The target is a HIT (histidine triad) domain-containing protein from Chloroflexota. Its site is built mostly from loops, with smaller contributions from a helix and strands, and mixes hydrophobic side chains with polar and charged groups.

Target sequence: MDDPQSCIFCEIISDKSPAKFHYRSEDFVVFENNLNWLPTQLLIVPSNHLTQYELWNYGELLSKMGKCANDLGKKLCPNGYRILSNFGSDGMQSQPHAHLHLLGGRALGMYID

Starting sequence of the 73-residue minibinder: NAGLSGAERARRRKALRFFILLSQEARRDYRREIRYLRRQGASLAEFRLATKNYLERMAKITSVYAKGNFPNV

Folding the sequences together gives this model.
Amino acid sequence: MDDPQSCIFCEIISDKSPAKFHYRSEDFVVFENNLNWLPTQLLIVPSNHLTQYELWNYGELLSKMGKCANDLGKKLCPNGYRILSNFGSDGMQSQPHAHLHLLGGRALGMYID
Amino acid sequence: NAGLSGAERARRRKALRFFILLSQEARRDYRREIRYLRRQGASLAEFRLATKNYLERMAKITSVYAKGNFPNV
């Protein structure tokens, strides 16, 4: 389990590392990914250092994050978007701090290739 | 590598694995795009743009790895 003090998402949330925010609240934040493959590539991230499994069992918070992601997706990506989370190594999860992805701004390929 | 903890070595291996996987994906996407452009009889400018986009994507993947960070996937 990654230590919150060494977690880049925690550093961003506490303003110890820069990011471009699209939304900020006490419960969660939305900021731009450190990847640049898509016109819209955002991370929706709980303010507390939760694991992916903890977030997905925290229904009230997950619902708020999902609604925000959908609202942003409709606004930024009128032709469609993808919302997803990666779990574990087979899911390609790179950061232990829970997060959702909002991806869009052009045609997305098959999610299995 | 002397002086590195077991946890730090594991983190470095994970970072290298992501670098390799994302680089391979970028290359496959680039090859697919080049094949498409060739079938369409695309202009030299279109091939140059595809190559520029690929190199920019690789530069980002490389930068994340070089800084000791993970790509946020």
């Amino acid at each position: 389990m990654d230590d919150p003090q060494s977690c880049i998402f925690c550093e961003i949330i506490s303003d110890k590392s820069p990011a471009k925010f699209h939304y900020r609240s006490e419960d969660f934040v939305v900021f731009e990914n450190n990847l640049n493959w898509l016109p819209t590539q955002l991370l929706i991230v709980p303010s507390n250092h939760l694991t992916q499994y903890e977030l997905w069992n925290y229904g009230e918070l997950l619902s708020k994050m999902g609604k925000c992601a959908n609202d942003l997706g409709k606004k930024l990506c009128p032709n469609g978007y993808r919302i997803l989370s990666n779990f574990g190594s087979d899911g390609m999860q790179s950061q232990p701090h829970a997060h959702l992805h909002l991806l869009g701004g052009r045609a997305l390929g098959m999610y299995i290739d | 590598n002397a002086g590195l903890s077991g946890a730090e070595r594991a983190r470095r291996r994970k970072a290298l694995r992501f670098f390799i996987l994302l680089s391979q994906e970028a290359r496959r996407d680039y090859r697919r795009e080049i094949r498409y452009l060739r079938r369409q009889g695309a202009s030299l400018a279109e091939f140059r743009l595809a190559t520029k986009n690929y190199l920019e994507r690789m530069a980002k993947i490389t930068s994340v790895y070089a800084k000791g960070n993970f790509p946020n996937v």

The site includes the target's loop segments Asn33 to Trp37 and Met92 to Gln95, along with its Arg106 and Asp113. The binder has two helices and a C-terminal loop. Each mutant is compared with the template, the best design up to that point. All structures and binding changes are computed rather than measured, and reflect how a structure prediction model rates each interface.

N53H, in helix 2, is predicted to be beneficial. The starting design cannot be placed reliably on the target, and His53 makes no consistent contact in the mutant, so contacts do not explain the gain. This mutant becomes the template.

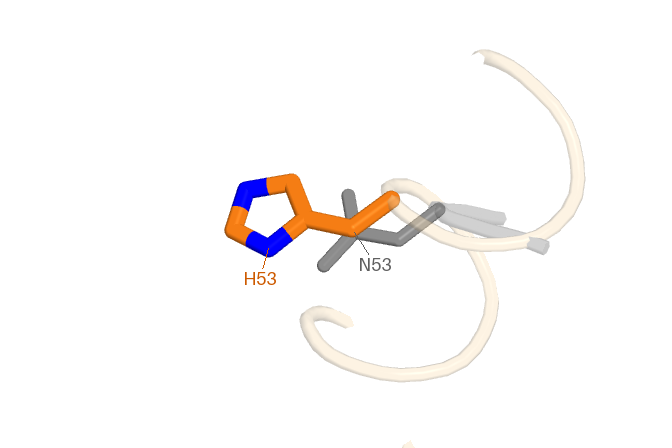
The N53H replacement, with no target residue near enough to draw; close-ups show the old side chain in gray, the new in orange and target residues in blue. Dashes in these pictures mark polar contacts in a single prediction; the description keeps to bonds found in a majority of the models.

With F70S, in the C-terminal loop, predicted affinity is much lower. Phe70 rests against target Gln95 and hydrogen-bonds through its backbone to target Asn34, whereas the mutant has no well-defined binding mode. A small polar side chain may be unable to seat the loop, and Phe70 stays.

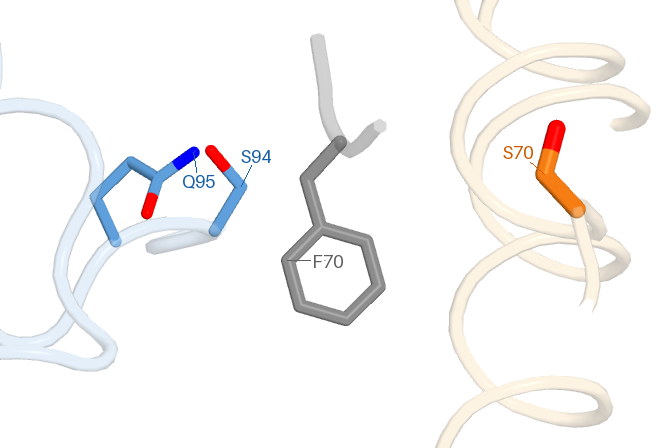
F70S overlaid on the template's pose, with target Ser94 and Gln95.

The mutant combining K14Y in helix 1 with V73Y at the C-terminus is predicted to bind much more weakly. In the template, Lys14 and Val73 both hydrogen-bond to target Ser94, and the Val73 backbone also bonds to target His99. The mutant's placement is uncertain. Aromatic bulk may crowd this region, but either replacement could be responsible, and neither is kept.

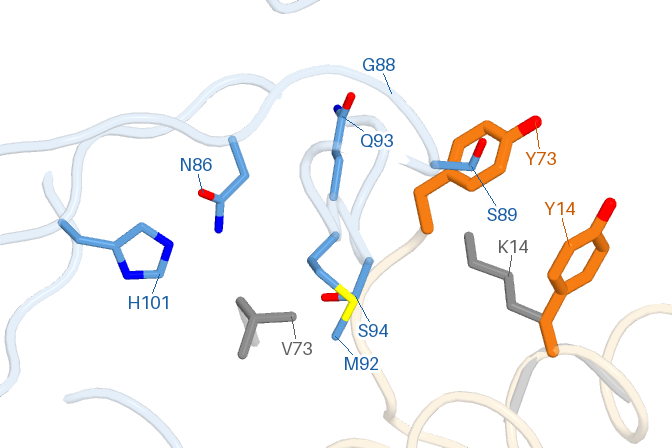
K14Y and V73Y overlaid on the template's pose, near target Asn86, Met92, Ser94 and His101.

P71F, in the binder's loop, is predicted to be deleterious. Pro71 lies against target Leu35 and makes a backbone hydrogen bond to target Ser94; with phenylalanine, no reliable complex emerges. Proline's rigidity may shape the loop for these contacts, and it is retained.

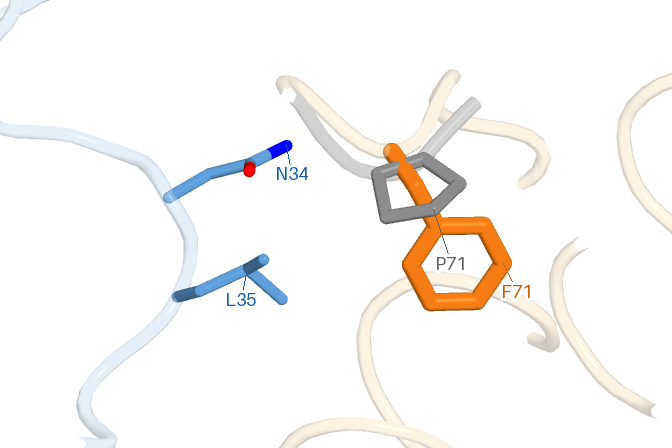
P71F beside target Asn34 and Leu35.

Predicted affinity is much higher with K60S, in helix 2. Lys60 lies along target Asn34, Leu35 and Asn36, whereas Ser60 hydrogen-bonds to both the backbone and side chain of target Asn36 and touches target Trp37. Binder His53 and Val64 now meet target Arg106 and Asn34, respectively, although binder Lys14 loses its bond to target Ser94 and binder Leu22 leaves target Trp37. The short hydroxyl side chain probably lets helix 2 settle closer to the target loop. K60S is carried forward.

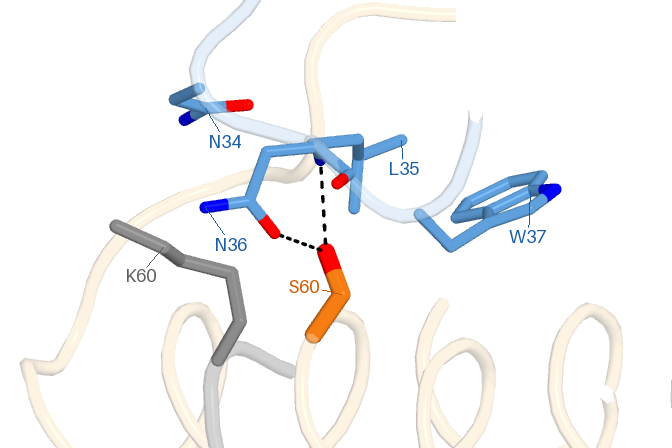
K60S with target Asn34, Leu35, Asn36 and Trp37.

Together, R32N in helix 1 and V73T give lower predicted affinity. Binder Arg32 forms a salt bridge with target Asp113, which the shorter, uncharged asparagine scarcely reaches. Binder Thr73 adds hydrogen bonds to target Asn86, Met92 and His101 while losing the one to target His99. Losing the charge pair may outweigh these additions, though the effects are not separated. The template is unchanged.

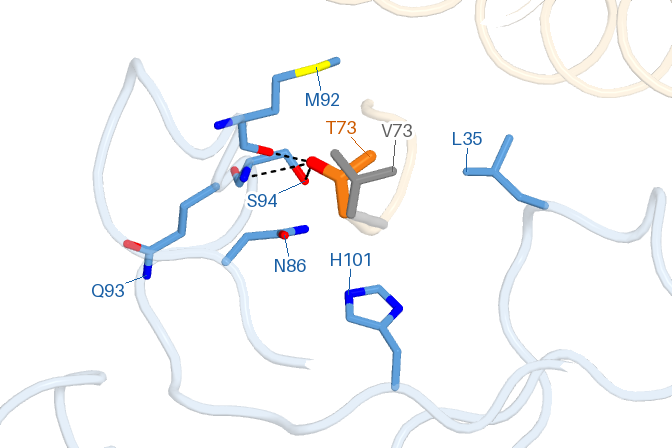
V73T among target Asn86, Met92, Ser94 and His101.

E46A, in helix 2, is predicted to be strongly deleterious and is dropped. Neither glutamate nor alanine touches the target consistently, so contacts offer no explanation. An effect on the binder's own fold is possible.

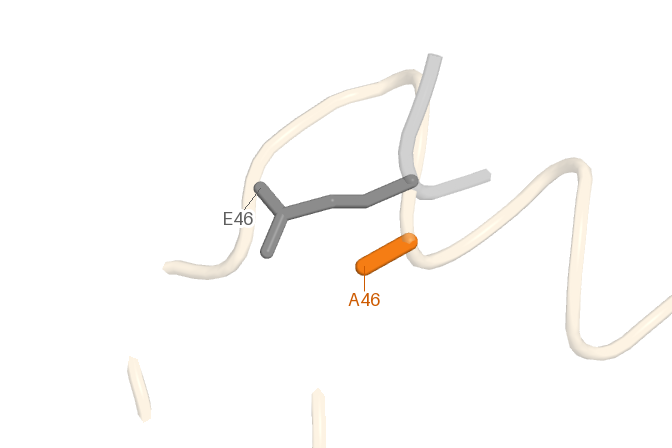
E46A, with no target residue close enough to show.

The mutant carrying E56W in helix 2 and V73Q is predicted to bind more weakly. Binder Trp56 contacts target Trp37 and bonds to the backbone of target Asn36, but the glutamate's salt bridge to target Arg106 is gone. The backbone of binder Gln73 bonds to target Asn86, Ser94 and His101. New contacts may again fail to make up for a lost charge pair, although the glutamine could also contribute. Neither replacement is adopted.

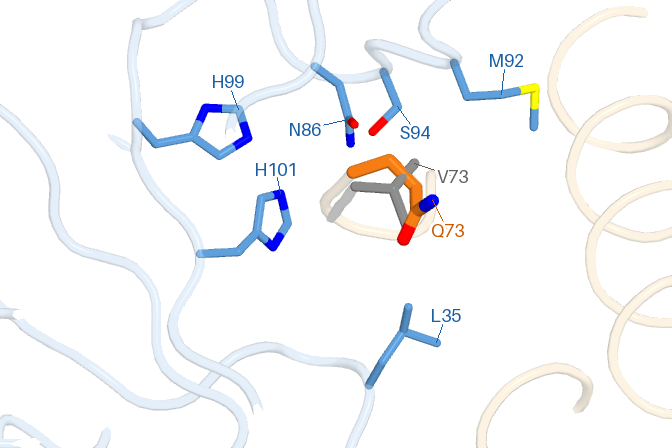
V73Q near target Asn86, Ser94, His99 and His101.

Pairing L21K in helix 1 with R57S in helix 2 makes predicted affinity much lower. Binder positions 21 and 57 still touch target Met92 and Trp37, respectively. Around that tryptophan, binder Leu22 regains contact, while binder Ser60 swaps packing for a hydrogen bond and also meets target Leu35. A charge beside methionine, or less cover for the tryptophan ring, could account for the loss. Both original residues stay.

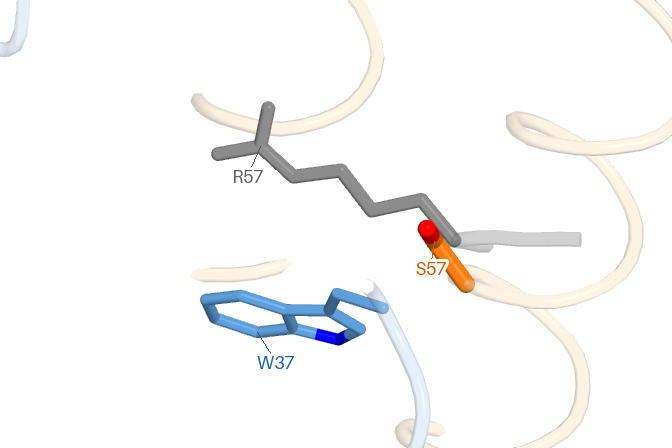
R57S beside target Trp37.

L22M, in helix 1, is predicted to be neutral. Leu22 contacts target Met92, whereas the new methionine reaches target Leu35 and Trp37. One hydrophobic contact appears to substitute for another, and the template keeps leucine.

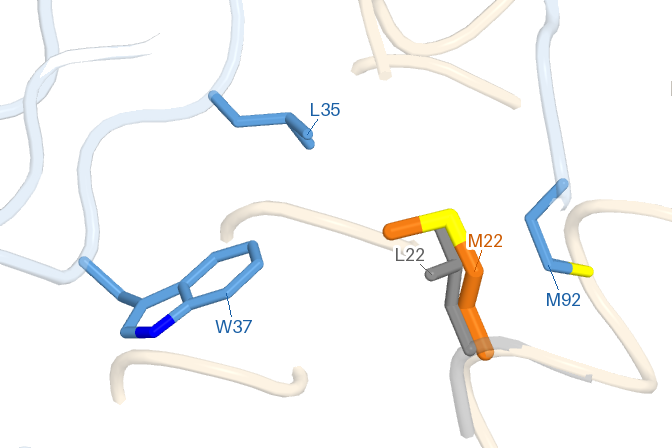
L22M with target Leu35, Trp37 and Met92.

The H53W mutant is predicted to bind much more weakly. In the current template, His53 both touches and hydrogen-bonds to target Arg106. Tryptophan spreads across target Trp37, Pro39 and Arg106, and binder Val73 gains packing with target Ser94, but the bond to the arginine disappears. A compact polar ring seems to suit this position better than a broad one, and His53 remains.

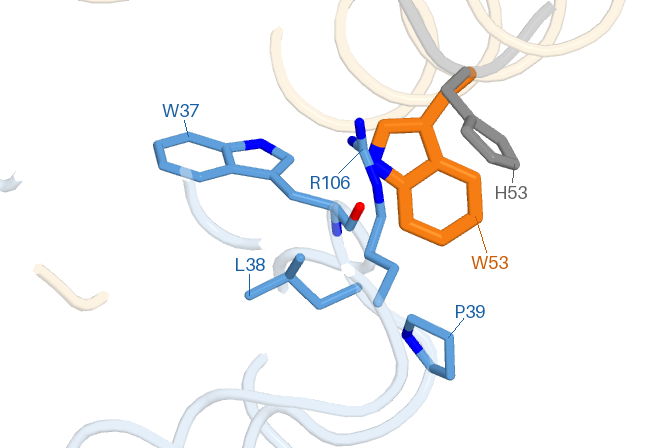
H53W with target Trp37, Leu38, Pro39 and Arg106.

E25I in helix 1, combined with F70M, is predicted to be beneficial. Binder Glu25 has no persistent partner, whereas Ile25 joins the nonpolar residues around target Met92. Binder Met70 preserves the backbone bond to target Asn34 and adds packing against target Ser94. Either new contact could underlie the gain, and both replacements enter the template.

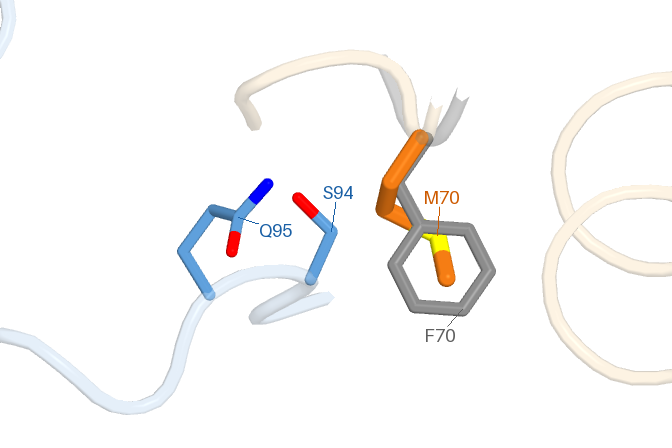
F70M beside target Ser94 and Gln95.

For V64N in helix 2 with N72H in the loop, predicted affinity is much lower. Binder Asn64 adds hydrogen bonds to target Asn34, and binder His72 keeps the asparagine's partners while also reaching target Ile8. Binder Lys14 and Leu22 recover earlier contacts as well. However, binder Glu56 loses its salt bridge to target Arg106, and binder Ser60 loses its side-chain contacts with target Asn36 and Trp37. The pair may shift helix 2 out of position, and it is not kept.

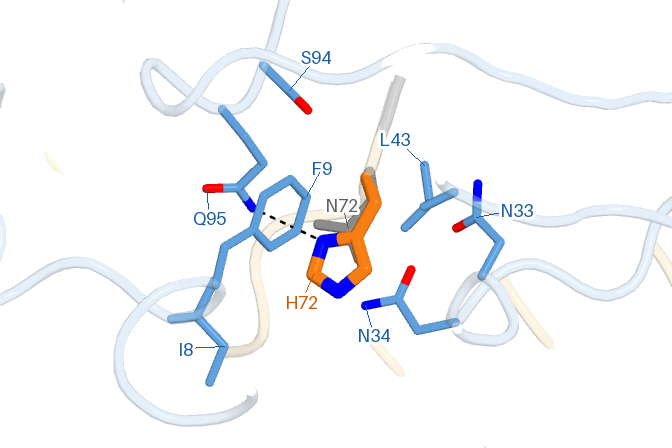
N72H among target Ile8, Phe9, Asn34, Leu43 and Gln95.

R28L, in helix 1, leaves predicted affinity essentially unchanged. Binder Arg28 only grazes target Asp113, and leucine finds no regular partner, which suggests a peripheral position. The template retains arginine.

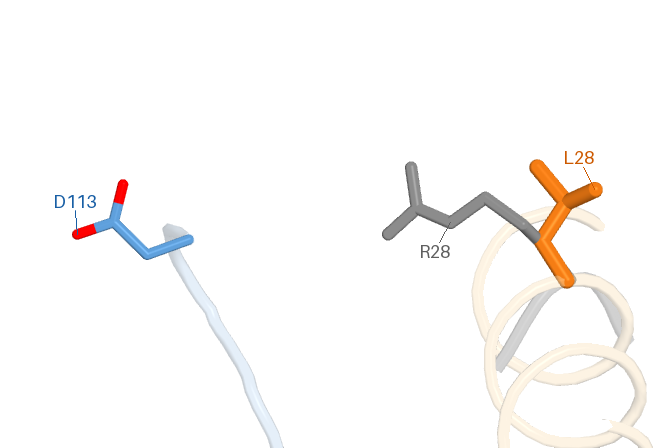
R28L near target Asp113.

L22K is predicted to be strongly deleterious. Although binder Leu22 only brushes target Met92 in this template, the lysine mutant has no dependable placement. Since methionine is tolerated here, the likely problem is a charge in nonpolar surroundings. Leu22 stays.

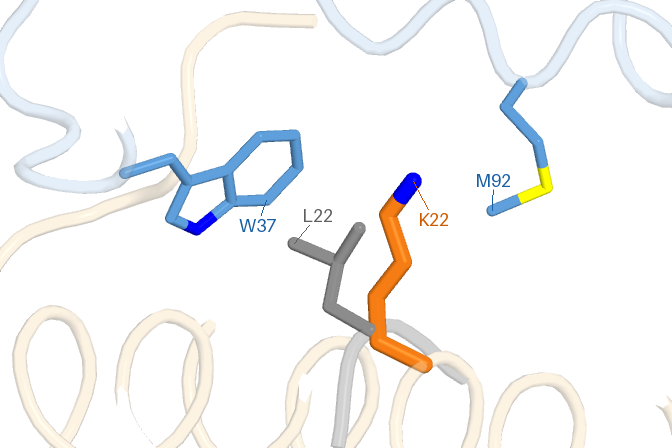
L22K with target Trp37 and Met92.

The V73L mutant is predicted to bind about as tightly as the template. Leu73 keeps packing and a backbone bond with target Ser94 and reaches target Met92, but loses the bond to target His99. Binder Arg28 and Ile61 gain contacts with target Asp113 and Trp37, respectively. These changes appear to balance, and valine is retained.

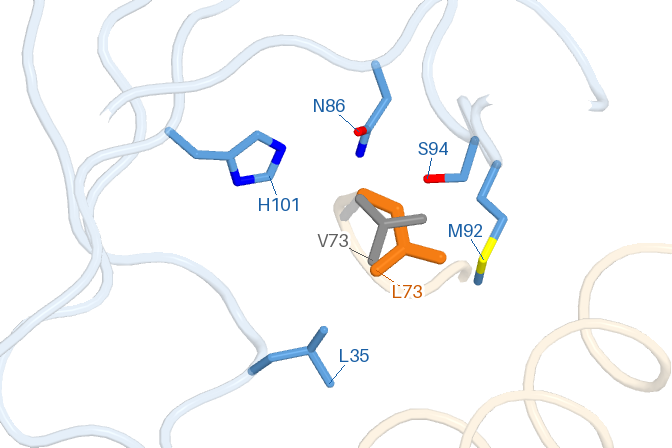
V73L among target Leu35, Asn86, Met92, Ser94 and His101.

The best design of the series carries E25I, N53H, K60S and F70M. Its interface is modelled with confidence, and it is predicted to bind much more tightly than the start.

Final sequence: NAGLSGAERARRRKALRFFILLSQIARRDYRREIRYLRRQGASLAEFRLATKHYLERMASITSVYAKGNMPNV

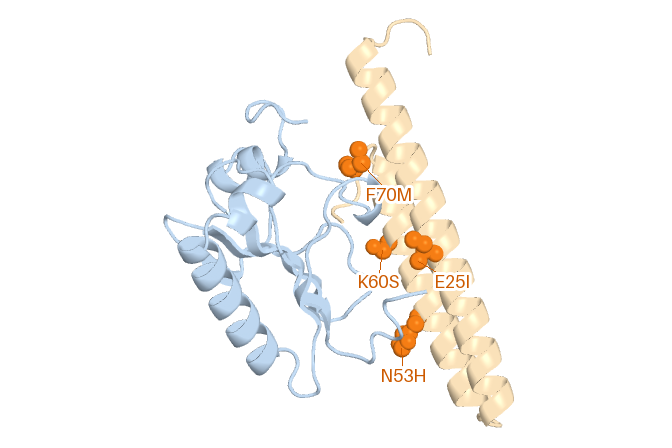
The whole final complex, with the target in pale blue, the binder in pale orange and side chains that differ from the start as orange spheres.

The predictions favor a binder that engages this target with both helices and its tail. On helix 1, hydrophobic Phe18, Leu21 and Ile25 gather around target Met92, with a nonpolar neighbor at position 22, while Arg32 pairs with target Asp113. On helix 2, His53 and Glu56 offer target Arg106 a hydrogen bond and an opposite charge. Binder Arg57 covers target Trp37, a small hydroxyl side chain at position 60 bonds to target Asn36, and binder Val64 rests on target Asn34.

In the binder's tail, the favored pattern is a sizeable nonpolar residue at 70, proline at 71, asparagine at 72 and valine or leucine at 73, presenting backbone groups to target Asn33, Asn34 and Ser94. The predictions argue against lysine in the binder's hydrophobic patch, large side chains at 53 or 60, serine at 70 and alanine at 46. They also disfavor mutants that add contacts while giving up the salt bridges to target Arg106 or Asp113.